# Shaping a nanobody against an HTH cro/C1-type protein

The target is an HTH cro/C1-type domain-containing protein from Bacillales.

Target sequence: MGKIKSNLHILMGEKKIRSINQLSKDTGISRPTLTRIYNDQSDRIEFETIYKLCNFFECSIGELFTIVEDDQE

Starting nanobody, numbered sequentially rather than by an antibody scheme: QVQLVESGGGLVQAGGSLRLSCAASRRIDGVIFMAWFRQAPGKEREFVAKITWYYGTTTYGDSVKGRFTISRDNAEYLVYLQMDSLKPEDTAVYYCAARTIFYPARGEDDYGYWGQGTQVTVSS

Here is the predicted structure of the unmutated complex.
Amino acid sequence: MGKIKSNLHILMGEKKIRSINQLSKDTGISRPTLTRIYNDQSDRIEFETIYKLCNFFECSIGELFTIVEDDQE
Amino acid sequence: QVQLVESGGGLVQAGGSLRLSCAASRRIDGVIFMAWFRQAPGKEREFVAKITWYYGTTTYGDSVKGRFTISRDNAEYLVYLQMDSLKPEDTAVYYCAARTIFYPARGEDDYGYWGQGTQVTVSS
């Protein structure tokens, strides 16, 4: 099974959001939650968080997260 | 499955107003935003406006900014386009569209749901 990586840094760059603190203010999602997603350190994410981020960045789930396949190595 | 139905189109004189409505036949799971596009004869389809479903953020095409207002009914899957200060160049078929979290980003015209359109004609 592949690993899931966040594209949050890319999406923040495109929307010119320069800090997790600002994203937290704009989305209402906690800074610890966003930090874990940003650093690929989440082992679980609430569906509501995914929906909020997809709505905020106007993106699909597949744009928010990418699967990195093991056989790439 | 889900069908989008536009209404409220018609003939109006320049300077007048119209209000378009778009209704979904049933709940749209995972909707990100709903949008309006338009297409005049001989022209490419043009983005008009969109509204995101959770945060309610609105975006407008440059040609309609300040004259058109998109809104939604929070209790229904209804989206409105209030069109004020209409010009003859606003004459087009207006289409409603919706995008969900399940569709990959391929561009603004890669929406999963489209209406059949409603004609708006603005006479001078």

Nothing here is measured in a laboratory; all structures and effects on binding are a model's predictions.

## CDR2 and CDR3 around target Y51

Q: Binder Y54, in CDR2, rests against target Y51, K52 and N55, and its backbone hydrogen-bonds to N55. What does the substitution Y54N do?

A: Predicted affinity falls sharply, and the starting design remains the running best. The model cannot place this nanobody reliably. A short amide probably cannot cover the surface that the ring does.

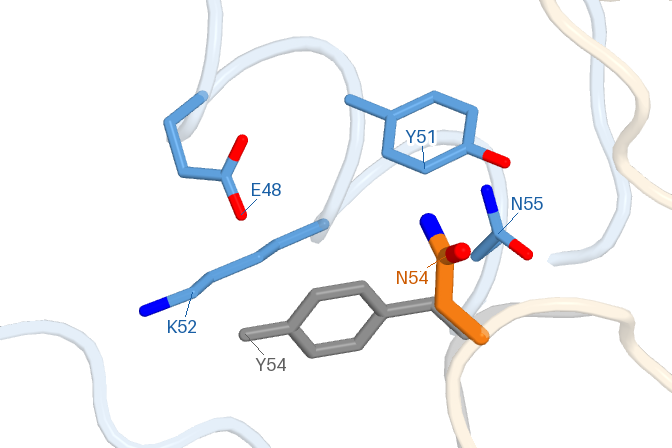
Y54N laid onto the earlier pose, with the old side chain gray, the new one orange, and target E48, Y51, K52 and N55 blue. Dashes in these pictures mark polar contacts in a single prediction; the text goes by what most predictions agree on, which may be fewer bonds.

Q: In CDR3, binder I101 touches target Y51, C54 and I61 and shares a backbone-to-backbone hydrogen bond with I61. How does I101F fare?

A: It underperforms in silico and is dropped. No dependable binding geometry emerges, but a rigid ring may be too bulky for this hydrophobic patch.

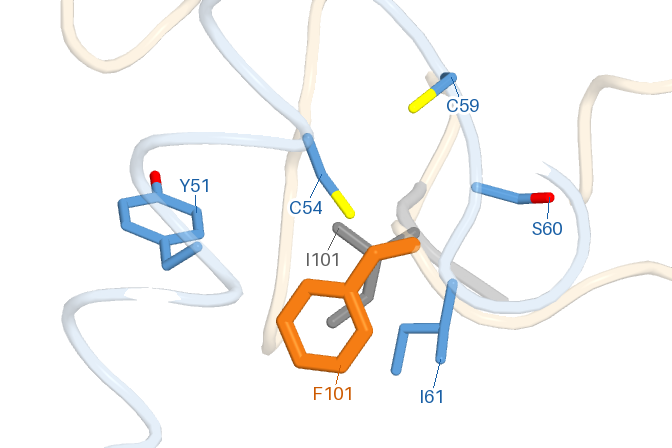
I101F beside target Y51, C54, C59, S60 and I61.

Q: I101V trims a carbon from the same binder side chain, against target Y51, C54 and I61. What follows?

A: Predicted affinity is essentially unchanged, so isoleucine stays. Valine keeps the same partners and the backbone bond, suggesting that the missing carbon contributes little.

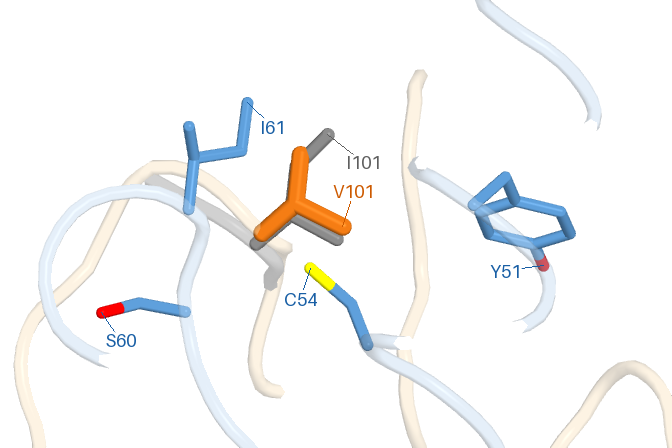
I101V beside target Y51, C54, S60 and I61.

Q: Y54H replaces the binder tyrosine lying on target Y51, K52 and N55 with another aromatic residue. How does this design compare?

A: It is strongly disfavored by the calculation, and its placement is uncertain. Histidine's smaller, more polar ring is probably a poor stand-in for tyrosine's.

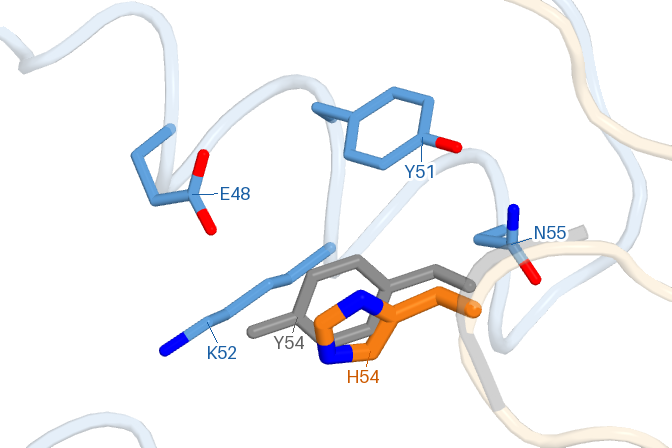
Y54H near target E48, Y51, K52 and N55.

Q: I101M puts an unbranched side chain where binder isoleucine meets target Y51, C54 and I61. What is the effect?

A: Predicted affinity rises, and the M101 design becomes the running best. Methionine keeps those contacts and the backbone bond, while binder I32 gains contact with target C54. A flexible chain may let the neighboring loops settle more closely.

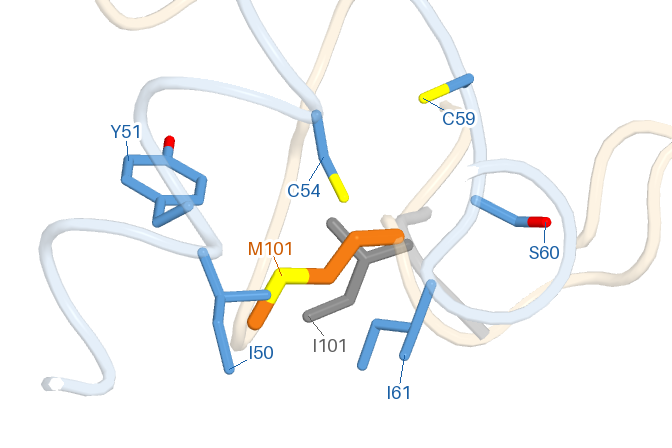
I101M among target I50, Y51, C54, C59, S60 and I61.

## CDR1 beside target E58

Q: Binder F33 leans on target E58. What happens with F33L?

A: This design outperforms the running best in silico, so L33 is carried forward with M101. Leucine still touches E58, and binder I32 now reaches target Y51. The smaller side chain may give its neighbor room to adjust.

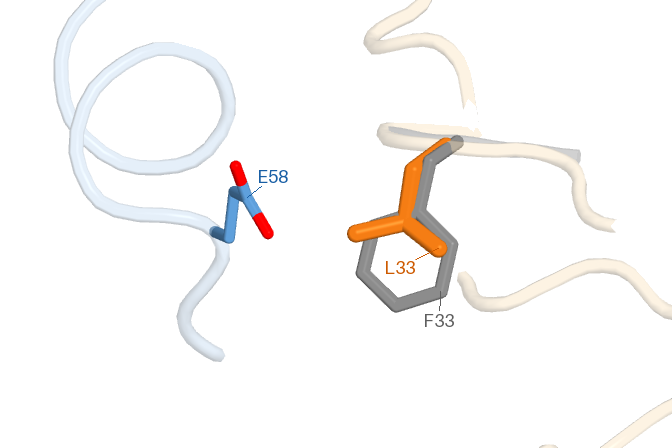
F33L next to target E58.

## The loops along target Y51 to I61

Q: Binder Y55, in CDR2, contacts target T27, K52, N55 and F56 and hydrogen-bonds to the T27 backbone. What comes of Y55N?

A: The result is a large predicted loss, with no trustworthy pose. Asparagine can form hydrogen bonds, but it likely lacks the reach and surface to span these target residues.

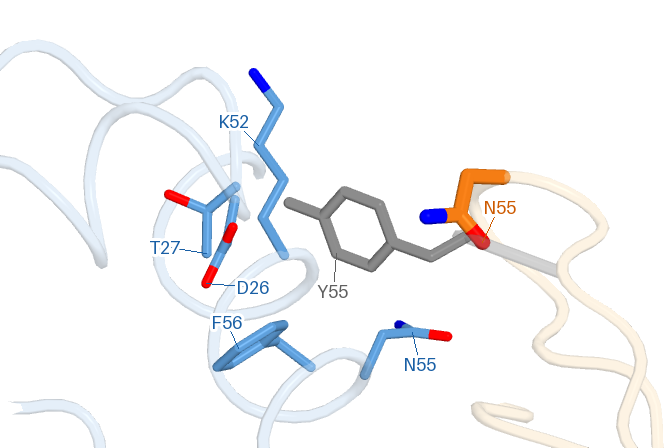
Y55N near target D26, T27, K52, N55 and F56.

Q: Binder M101 lies against target Y51, C54 and I61, with a backbone bond to I61. How does M101P perform?

A: The predicted effect is strongly negative. Proline retains the bond and its contacts with target C54 and I61, but loses Y51. Binder I32 also leaves target C59, and binder W53 loses its backbone bond to target N55. New hydrogen bonds, from binder I32 to target N55 and binder R99 to the target E58 backbone, do not compensate. Proline's short, constrained ring probably shifts how the loops sit.

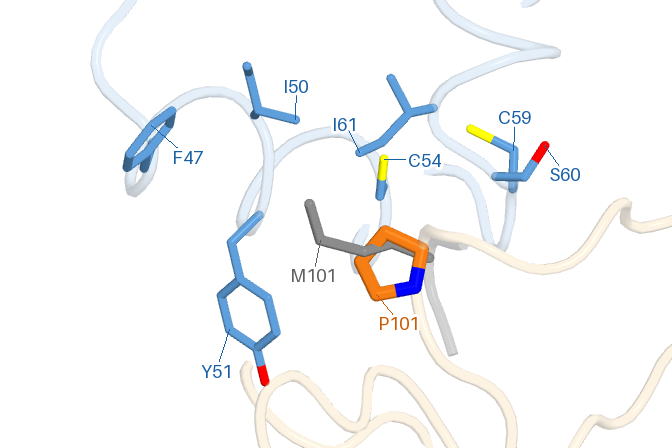
M101P among target F47, I50, Y51, C54, C59, S60 and I61.

Q: Binder I32, in CDR1, now touches target Y51, C54, N55, E58 and C59. What does I32V change?

A: Predicted affinity falls, and I32 is kept. Valine reaches only C54 and E58, so isoleucine's extra carbon appears useful at this position.

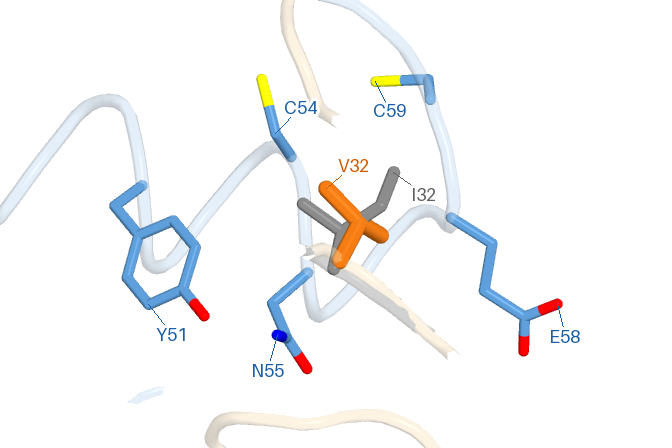
I32V beside target Y51, C54, N55, E58 and C59.

Q: Y54F removes the hydroxyl from the binder ring that covers target Y51, K52 and N55. How does the calculation respond?

A: It shows no clear preference, and the running best keeps Y54. Phenylalanine preserves the packing and the backbone bond to N55, which suggests that the six-membered ring matters and the hydroxyl is dispensable.

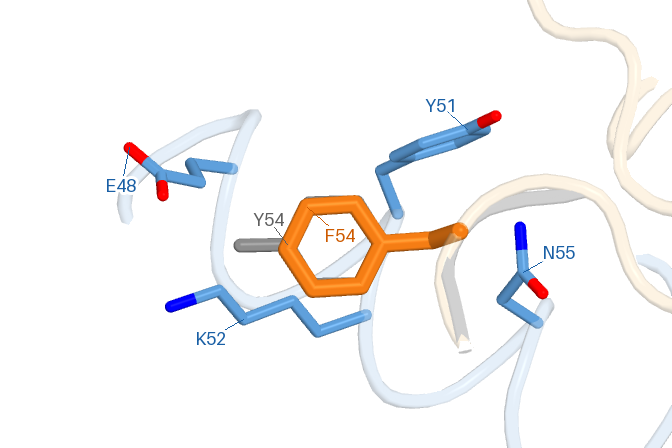
Y54F near target E48, Y51, K52 and N55.

Q: Binder Y55 bonds to the target T27 backbone while touching T27, K52, N55 and F56. What results from Y55S, which also offers a hydroxyl?

A: The design underperforms by a wide margin in silico, and the model finds no convincing arrangement for it. Serine's hydroxyl probably sits too near the main chain to reach T27, and the ring's packing surface is gone.

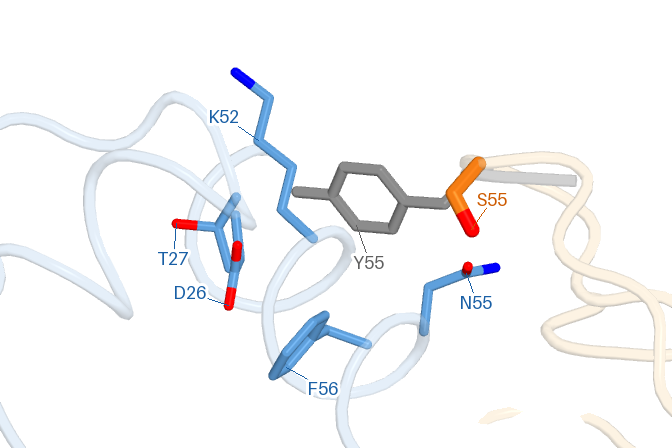
Y55S near target D26, T27, K52, N55 and F56.

Q: Y55Q places a longer polar chain at that binder position, where tyrosine meets target T27, K52, N55 and F56. What is the outcome?

A: Predicted affinity falls steeply. Glutamine hydrogen-bonds to the backbone of target D26 but keeps none of tyrosine's contacts, and binder W53 loses its bond to target N55. A hydrogen bond alone seems unable to replace the ring.

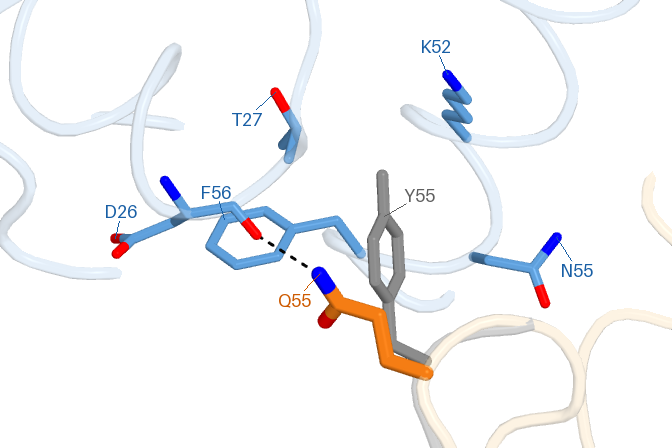
Y55Q near target D26, T27, K52, N55 and F56.

Q: Binder M101 contacts target Y51, C54 and I61. Where does M101Y leave the design?

A: It is heavily disfavored by the calculation. Tyrosine keeps those partners and the backbone bond, and binder I32 gains a backbone bond to target N55, but binder F102 loses contact with target I61. As with phenylalanine at 101, a bulky ring may crowd the site, here at a neighbor's expense.

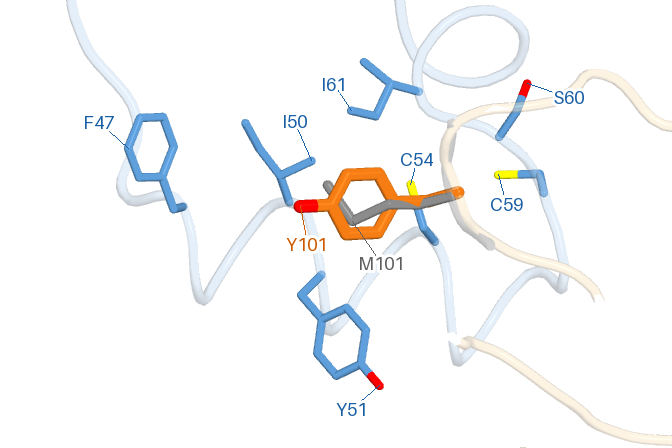
M101Y among target F47, I50, Y51, C54, C59, S60 and I61.

Q: Y54R brings a long, positively charged side chain to the binder position facing target Y51, K52 and N55. What happens?

A: A large predicted loss follows, with no reliable pose to inspect. Arginine lacks the ring that tyrosine and phenylalanine share, and its charge may be unwelcome beside target K52.

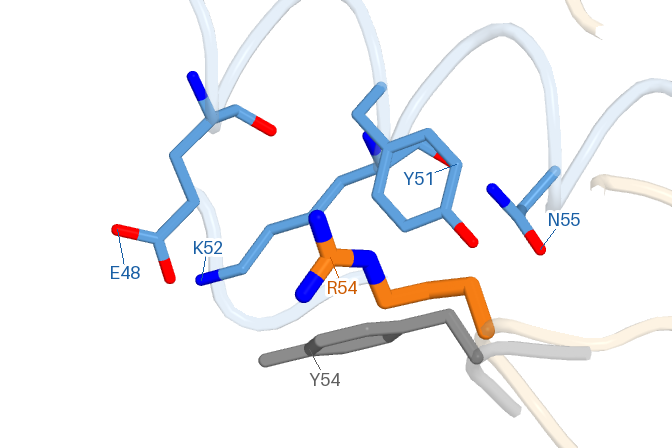
Y54R laid onto the earlier pose, near target E48, Y51, K52 and N55.

Q: Binder F102, in CDR3, rests on target I61. How does the substitution F102I fare?

A: The predicted effect is negative, so F102 remains. Isoleucine only grazes I61, although binder R99 gains a hydrogen bond to the target E58 backbone. Phenylalanine's longer reach is the likely difference.

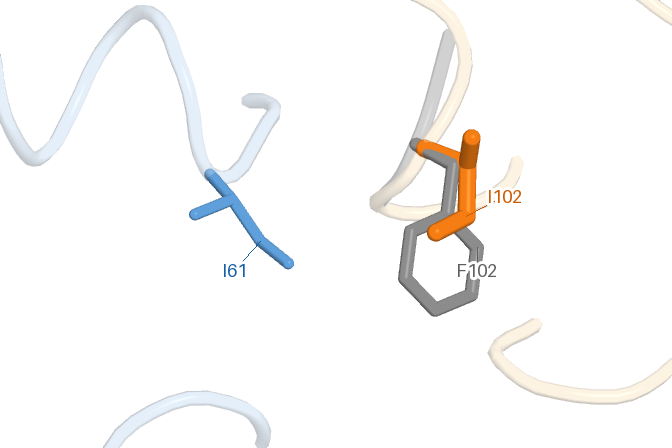
F102I next to target I61.

Q: I32L moves the branch point of the binder side chain touching target Y51, C54, N55, E58 and C59. What is the result?

A: The design underperforms the running best in silico. Leucine loses E58 but keeps the other partners. Its backbone gains a bond to target N55, and binder R99 bonds to the target E58 backbone. Together with the valine result, this suggests that isoleucine's particular shape fits the site.

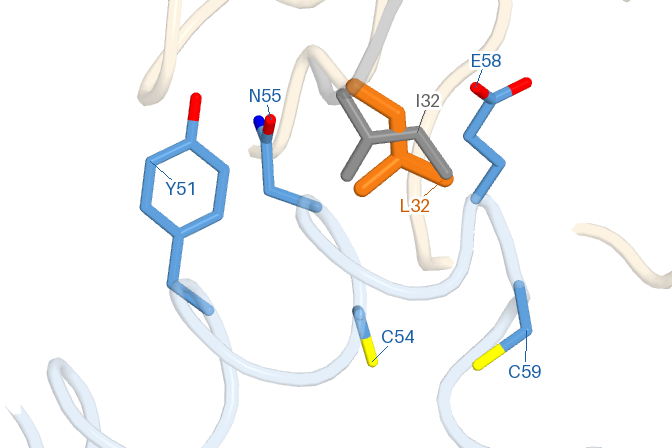
I32L beside target Y51, C54, N55, E58 and C59.

## CDR2 beside target E58

Q: Binder T52 sits against target E58. What does T52Q do?

A: It brings a predicted gain and becomes the running best. Glutamine still packs against E58 and adds hydrogen bonds to that residue and to the backbones of target N55 and F56. Its longer chain apparently carries the amide to polar groups beyond threonine's reach.

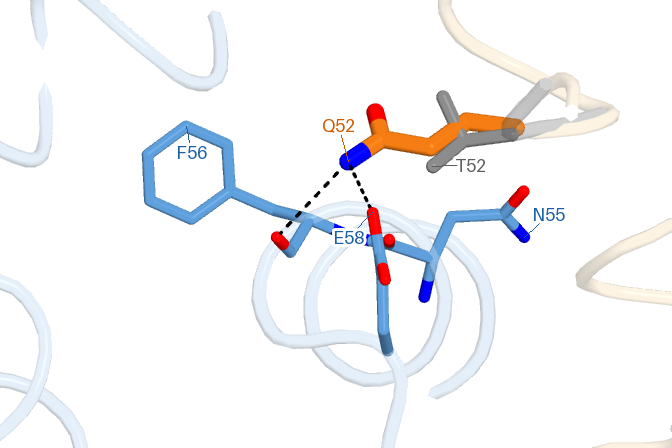
T52Q beside target N55, F56 and E58.

## The whole interface

The best design overall combines I101M, F33L and T52Q. It far outperforms the starting nanobody in silico, and its interface is predicted with confidence.

Final sequence: QVQLVESGGGLVQAGGSLRLSCAASRRIDGVILMAWFRQAPGKEREFVAKIQWYYGTTTYGDSVKGRFTISRDNAEYLVYLQMDSLKPEDTAVYYCAARTMFYPARGEDDYGYWGQGTQVTVSS

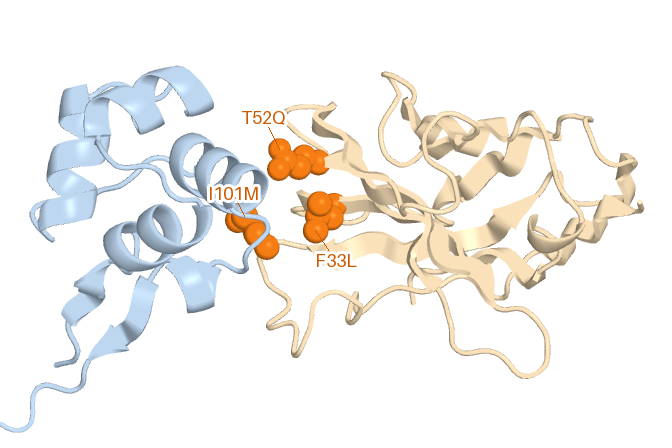
The final complex, with the target pale blue, the binder pale orange, and side chains that differ from the start as orange spheres.

The predictions favor a binder that covers the target from Y51 to I61, with aromatic rings in CDR2. Binder position 54 takes tyrosine or phenylalanine against target Y51, K52 and N55. At binder position 55, tyrosine is preferred to every polar replacement tried, probably because it both packs and reaches the target T27 backbone.

At the hydrophobic contacts, the calculation is sensitive to shape. In the binder it favors isoleucine at 32 and flexible methionine at 101, both against target Y51 and C54, along with leucine at 33 beside target E58 and phenylalanine at 102 on target I61. Polar side chains suit the area around target E58, where binder K50 forms a salt bridge and binder Q52 adds hydrogen bonds without giving up packing.

The predictions disfavor trading the binder's rings at 54 or 55 for smaller polar side chains, placing arginine at 54, and putting an aromatic residue or proline at 101. Even valine or leucine at 32, or isoleucine at 102, carries a predicted cost. In these designs, new hydrogen bonds do not make up for lost packing.